# Designing a helical minibinder against acylphosphatase

This site on acylphosphatase posed a mixed chemical problem. Arginines, glutamates and exposed loop backbone lay beside a tyrosine ring and a methionine, so a binder had to cover nonpolar surface while accommodating groups that would otherwise interact with water. The structures and binding effects described here were all computed, and are best read as plausible guesses rather than measurements.

Target sequence: MFLPLLLFLLSVVMTQQTLTSVDFEVFGNVQGVCFRMYTEEEGRSLGLSGWVKNTRQGSVIGQVQGPADRVSEMKYWLEHVGSPSSRIDRAVFSNQKDISKLELHGFSTRY

Starting binder, 77 residues: SKREKIRKEILEEMVIATRFHKQDIKEATELYKKKLENTSSPERKKKLIAKFRDIVRRLNRAFREKMKELKELLAAQ

Here is the predicted structure of the unmutated complex.
């Protein structure tokens, strides 16, 4: 085996990404401020799958799946950025786990 | 009765879903109206209109799926 082929194969193996699933709940002024619309847009722009929903209690919940580094970026967005008019008081993440394949596809709002 | 409580909860969920859906449509409409007002390019306007139509279509589908779910639950009572 030539050294260039071996280095190429090693680089392919080293670039494989772990898929992560995480659930979230975001508290604050997060309903009525397009939060779910911007969450869909952010998730899709990062190449993530998931869903997002308003609760009766005034929070926003959902699930995000995809490459671990992109899920980490999405968690930061959910905790610190949000939609332009939102006020995020805190975000709670739960059930974070590695997954072997995506269980969701697309990113959608749910009722 | 327990059955009446369950039926009341399902009916309330229908009202809540309807309210959230109407609010979502209003929010999307207001946002994209502003985006169109701030855009002079005909090509950018065309893309914004297409994106708005897609957002509304997806919101309507999600609402219909939820209402179907609640209707089936109500019928099972």
């Amino acid at each position: 085996m030539f050294l260039p082929l071996l280095l190429f194969l090693l680089s392919v193996v080293m670039t494989q990404q772990t898929l992560t699933s995480v659930d979230f709940e975001v508290f604050g002024n997060v309903q009525g401020v397009c939060f779910r619309m911007y969450t869909e847009e952010e998730g899709r722009s990062l190449g993530l799958s998931g869903w997002v929903k308003n609760t009766r209690q005034g929070s926003v919940i959902g699930q995000v799946q995809g490459p671990a580094d992109r899920v980490s970026e999405m968690k930061y967005w959910l905790e610190h950025v949000g939609s332009p008019s939102s006020r995020i008081d805190r975000a709670v993440f739960s059930n974070q786990k590695d997954i072997s394949k995506l269980e969701l596809h697309g990113f959608s709002t749910r009722y | 009765s327990k059955r009446e409580k369950i039926r009341k909860e399902i009916l309330e969920e229908m009202v809540i879903a309807t309210r959230f859906h109407k609010q979502d449509i209003k929010e999307a409409t207001e946002l994209y109206k502003k985006k169109l007002e701030n855009t002079s390019s005909p090509e950018r306007k065309k893309k914004l209109i297409a994106k708005f139509r897609d957002i509304v279509r997806r919101l309507n589908r999600a609402f219909r799926e939820k209402m179907k779910e609640l209707k089936e639950l109500l019928a099972a009572q």

The binder met the target with two helices. Each mutant was made from the parent, the best design at that point, and every swap was in the binder.

## The middle of helix 1 and its neighbours

The first mutant changed Glu27 to Asn. On helix 1, the glutamate had rested against target Gly32 and Cys34 and hydrogen-bonded to the Cys34 backbone. The binder's predicted grip was greatly loosened, and the parent stayed. The mutant could not be placed reliably, but the shorter, neutral asparagine probably failed to reproduce the bond to the loop.

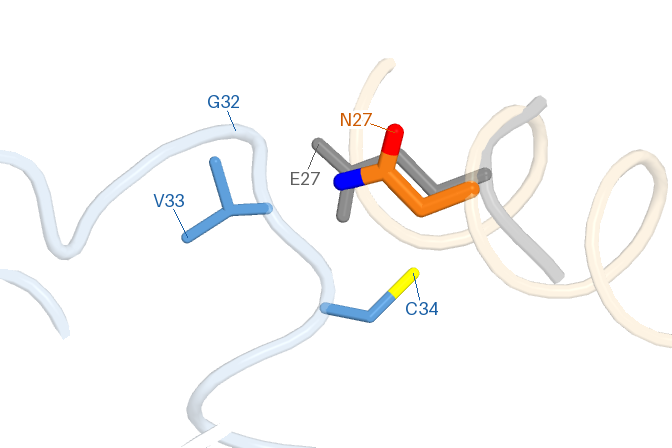
Glu27 to Asn on the parent's pose, with the old side chain gray, the new one orange, and target Gly32, Val33 and Cys34 blue. Throughout, dashed lines are the polar contacts of just the one model drawn; the text goes by what most predictions agree on, which may be fewer bonds.

Asp24 to Trp, a turn away, replaced a residue that formed a salt bridge with target Arg36 and both touched and hydrogen-bonded to target Tyr111. The result was a large loss of predicted affinity, and the swap was dropped. No dependable binding arrangement emerged. A bulky indole presumably could neither fit the space nor replace the carboxylate's polar bonds.

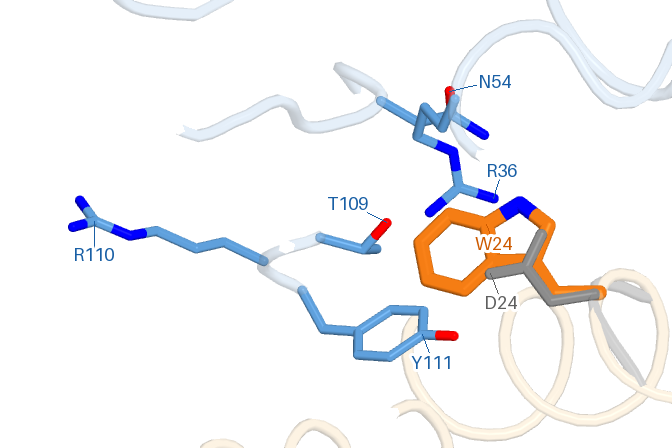
Asp24 to Trp on the parent's pose, near target Arg36, Asn54 and Tyr111.

The next mutant combined Phe20 to Glu and Leu31 to Lys on helix 1 with Lys66 to Val on helix 2. Phe20 had lain against target Asn54, Thr55 and Tyr111, while Leu31 grazed target Met37 and Tyr38. Lys66, near target Lys53, had touched target Tyr111 and hydrogen-bonded to its backbone. The set was predicted to be highly detrimental to binding and was discarded. With the complex left uncertain, no single swap could be blamed.

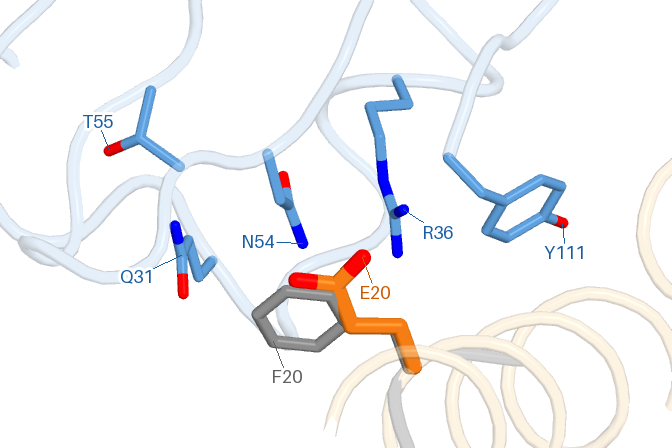
Phe20 to Glu, with target Arg36, Asn54, Thr55 and Tyr111.

Asp24 to Ile, Arg58 to Tyr and Lys66 to Trp came together. Asp24 and Lys66 had both held target Tyr111, and Asp24 had also paired with target Arg36. Arg58, on helix 2, had bridged to target Glu40 while lying against the like-charged target Arg44. These swaps severely impaired modelled binding, so the parent stood. The new contacts could not be determined, though stripping out several polar partners at once was a likely cause.

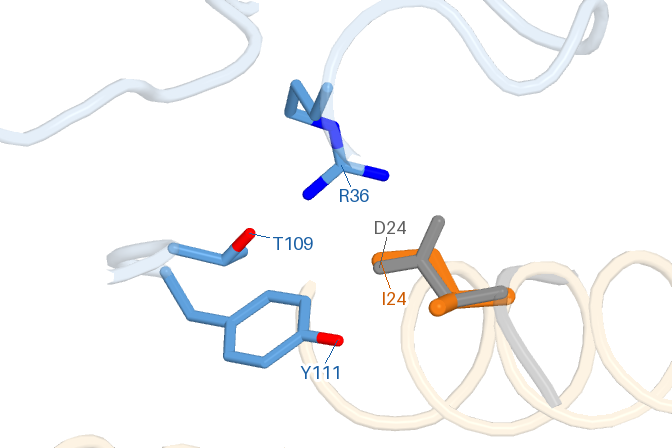
Asp24 to Ile on the parent's pose, beside target Arg36, Thr109 and Tyr111.

## Around target Tyr111 and Met37

His21 to Tyr altered a helix 1 ring that leaned on target Tyr111. The predicted grip tightened, and this mutant became the parent. Tyr21 kept the contact, and binder Leu31 now settled against target Met37. The larger ring may have covered the target's tyrosine better and seated the helix more snugly.

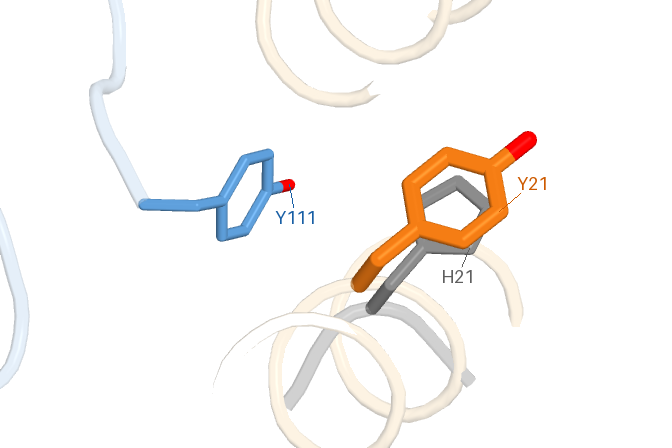
His21 to Tyr, next to target Tyr111.

Ile55 to Asn changed a helix 2 residue in contact with target Met37. Predicted affinity fell steeply, and isoleucine was retained. There was no trustworthy complex to inspect, but an amide was probably a poor partner for methionine, since it would shed water without gaining good hydrogen bonds.

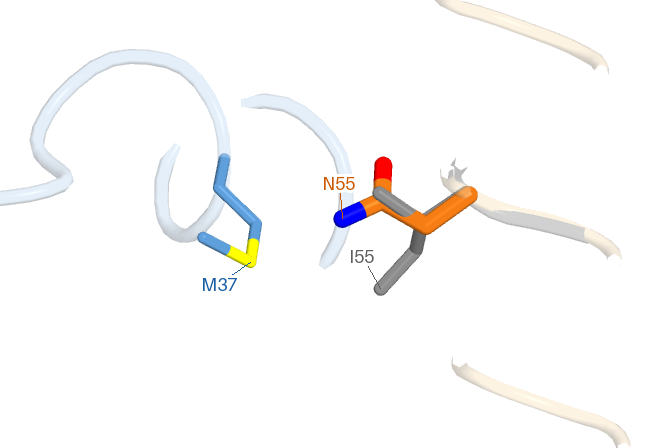
Ile55 to Asn on the parent's pose, beside target Met37.

Ala62 to Tyr, further along helix 2, replaced a methyl group that sat against target Tyr111. The swap was predicted to be very harmful to binding and was not kept. The binder's position became unclear, plausibly because a ring had no room where alanine had allowed a close approach.

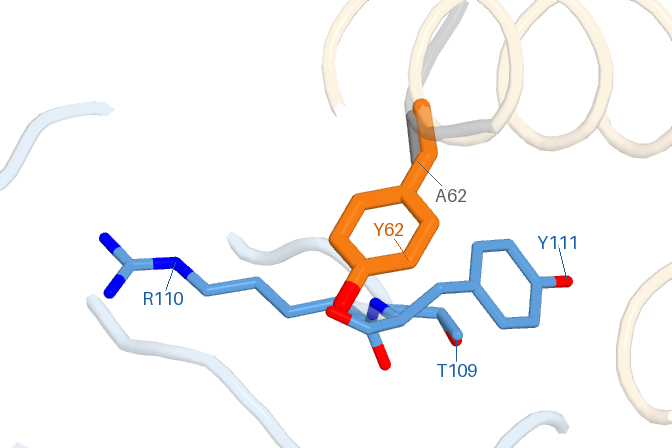
Ala62 to Tyr on the parent's pose, with target Thr109, Arg110 and Tyr111.

Phe20 to Leu, Gln23 to Asn and Glu27 to Arg were combined on helix 1. Phe20 had covered target Asn54, Thr55 and Tyr111, Gln23 had brushed target Gln31, Gly32 and Asn54, and Glu27 had bonded to the backbone of target Cys34. Computed binding was badly weakened, and the parent remained. No clear placement was found. Charge reversal at position 27 was a reasonable suspect, given the earlier asparagine result, but the other swaps may have contributed.

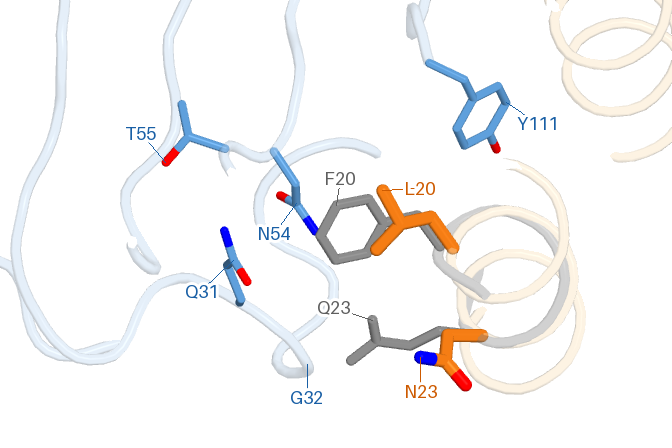
Phe20 to Leu and Gln23 to Asn on the parent's pose, near target Gln31, Gly32, Asn54, Thr55 and Tyr111.

## The flanks at target Arg56 and Glu41

Another mutant carried Ile16 to Trp and Tyr21 to Phe on helix 1, with Lys51 to Tyr on helix 2. Ile16 had touched target Arg56, Tyr21 had touched target Tyr111, and Lys51 had formed a salt bridge with target Glu41. The modelled grip grew firmer, and all three swaps passed into the new parent. Trp16 and Phe21 kept their predecessors' partners, whereas Tyr51 made no lasting contact. Binder Gln23 gained contact with target Gly32, and binder Glu13 lost its salt bridge to target Arg56. A broad indole suits arginine's flat, positive end, which may have helped, although this mutant could not separate the swaps.

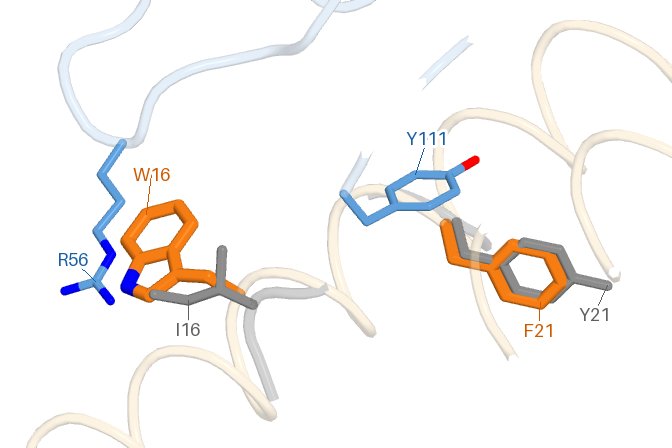
Ile16 to Trp and Tyr21 to Phe, with target Arg56 and Tyr111.

Tyr51 to Lys restored the original residue where tyrosine had no stable partner. Predicted affinity was about level, so the parent kept Tyr51. The salt bridge to target Glu41 returned, as did the one between binder Glu13 and target Arg56. These pairs apparently added little, perhaps because water competed for them, and the preceding gain more likely came from Trp16, Phe21 or both.

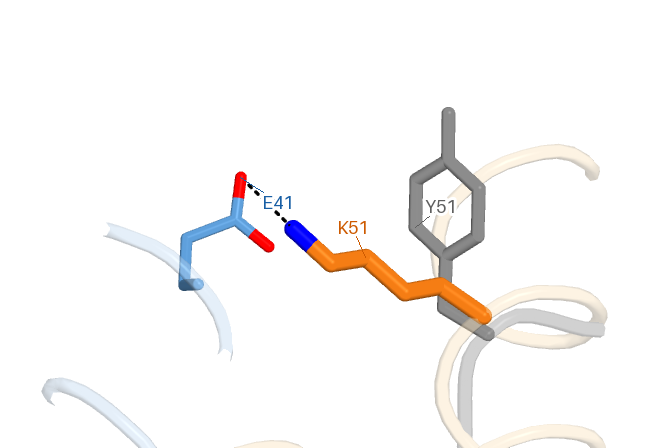
Tyr51 to Lys, beside target Glu41.

Glu13 to Asp shortened a helix 1 acid that only skimmed target Lys53 and Arg56 in this parent. The swap was predicted to be roughly neutral for binding and was not adopted. Asp13 did form a salt bridge with target Arg56, again suggesting that this pairing was worth little.

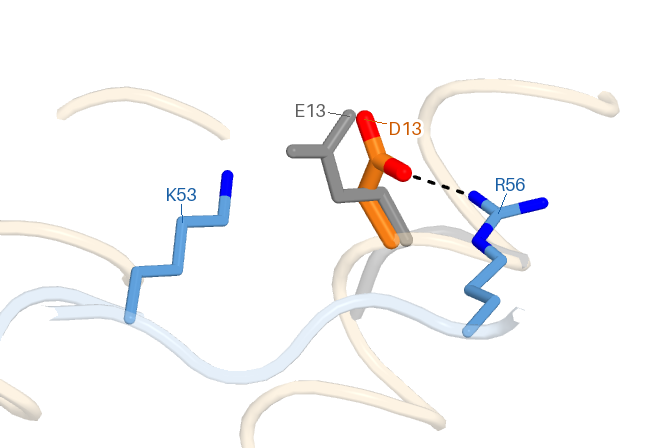
Glu13 to Asp, with target Lys53 and Arg56.

## Between target Arg36 and Asn54

Phe20 to Trp enlarged the ring lying on target Asn54, Thr55 and Tyr111. It left computed binding essentially unaltered, and the parent stayed. Trp20 additionally reached target Arg56, and binder Tyr51 and Arg58 both engaged target Glu41, but binder Glu27 lost a hydrogen bond to the backbone of target Gly32. The gains and the loss may have cancelled.

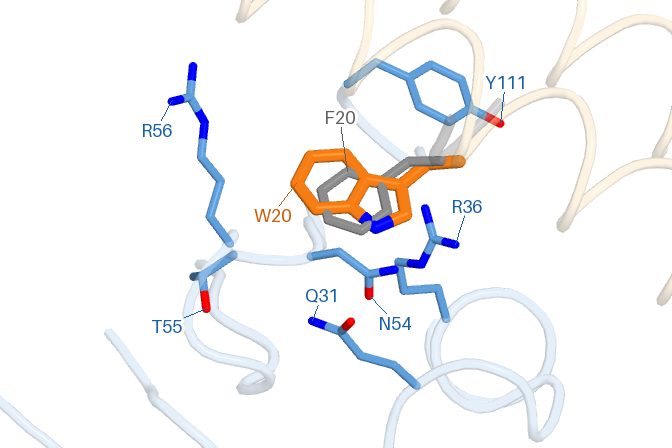
Phe20 to Trp, among target Arg36, Asn54, Thr55, Arg56 and Tyr111.

Phe20 to Asp put a small acid in place of the same ring and its contacts. The predicted hold on the target strengthened, and the mutant became the parent. Asp20 formed a salt bridge with target Arg36, hydrogen-bonded to target Asn54 and still touched target Tyr111. Binder Trp16 gained contact with target Thr55, and binder Asp24 with more of target Arg36. Binder Glu13 took over from Glu12 in pairing with target Arg56, while binder Gln23 left target Gly32.

The rings had probably been covering polar groups that a carboxylate could satisfy. Glutamate here had fared badly, but it is longer and had come with two other swaps, so that mutant had not tested the charge alone.

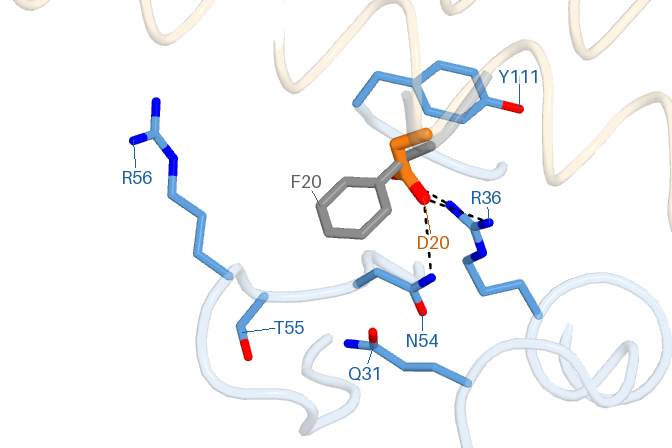
Phe20 to Asp, among target Arg36, Asn54, Thr55, Arg56 and Tyr111.

## The charge pairs across both helices

Glu13 to Met, Asp24 to Trp and Arg58 to Trp replaced the salt-bridge partners of target Arg56, Arg36 and Glu40, respectively. Predicted affinity dropped sharply, and the mutant was set aside. Its contacts were too uncertain to read. Tryptophan at position 24 had been very damaging alone and could have sufficed here.

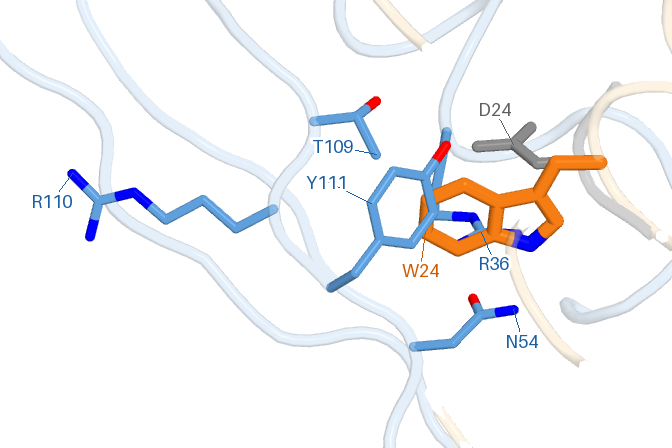
Asp24 to Trp on the parent's pose, near target Arg36, Asn54 and Tyr111.

Glu13 to Asp was tried again, now in a parent whose Glu13 paired with target Arg56. It was predicted to make little difference to binding, and glutamate stayed. Asp13 preserved the salt bridge, and binder Glu12 gained a backbone hydrogen bond with the same arginine. Either acid seemed able to reach this flexible partner.

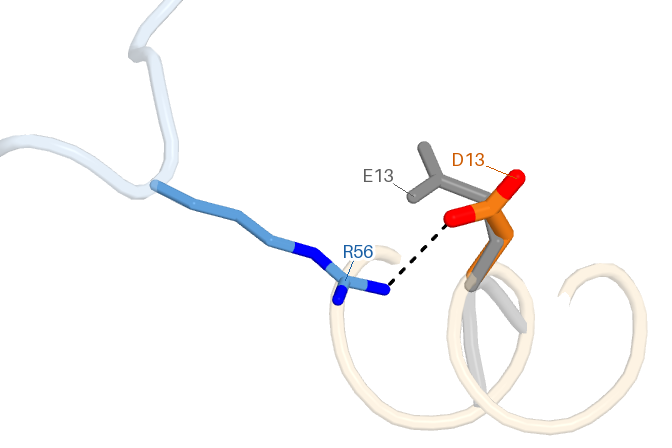
Glu13 to Asp, beside target Arg56.

Trp16 to Ile, Asp24 to His and Arg58 to Trp were applied together. Trp16 had spanned target Asn54, Thr55 and Arg56, Asp24 had held target Arg36 and Tyr111, and Arg58 had met target Glu40 and Arg44. The swaps greatly impaired expected binding, and the parent was retained. No credible complex resulted. Losing the acid at position 24 was a plausible cause, though it was not isolated.

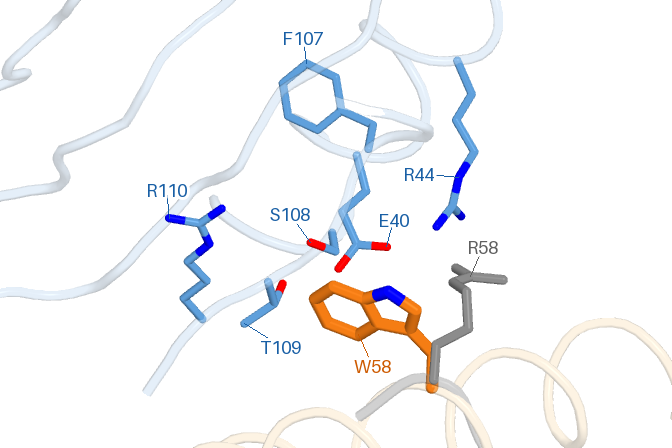
Arg58 to Trp on the parent's pose, near target Glu40, Arg44 and Thr109.

## The whole interface

The best design was the parent produced by Phe20 to Asp. It differed from the start by Ile16 to Trp, Phe20 to Asp, His21 to Phe (by way of Tyr) and Lys51 to Tyr. Its interface was modelled with confidence, and its predicted binding was far better than that of the starting binder.

Final sequence: SKREKIRKEILEEMVWATRDFKQDIKEATELYKKKLENTSSPERKKKLIAYFRDIVRRLNRAFREKMKELKELLAAQ

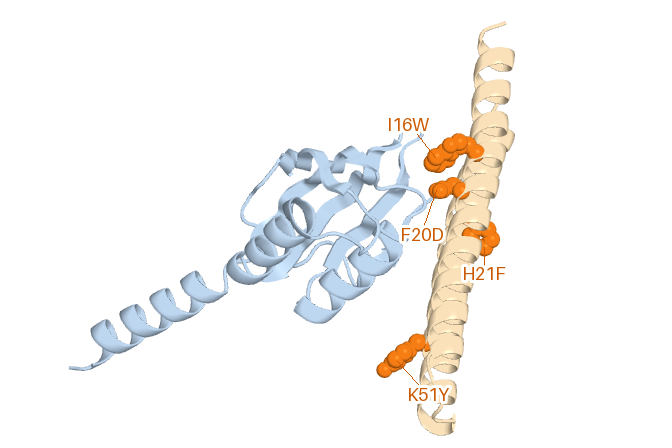
The final complex, with the target pale blue, the binder pale orange and the side chains that differ from the start as orange spheres.

The predictions favored short acids at binder positions 20 and 24, sharing target Arg36 and hydrogen-bonding to target Asn54 and Tyr111, along with Glu27 reaching the backbone of target Gly32 and Cys34. Around target Tyr111 they favored Phe or Tyr at position 21 and a small residue at 62, and against target Met37 a nonpolar residue at 55. The best design also placed Trp16 on target Arg56, Arg58 opposite target Glu40, Leu31 on target Met37, Leu59 on target Thr109, and Phe63 and Lys66 on target Tyr111, though none of these was tested alone.

Positions 13 and 51 tolerated the single swaps tried, and adding salt bridges there brought no clear predicted benefit. The changes to avoid, by these predictions, were replacing the acids at 24 or 27, adding bulk at 62, and putting a polar side chain at 55.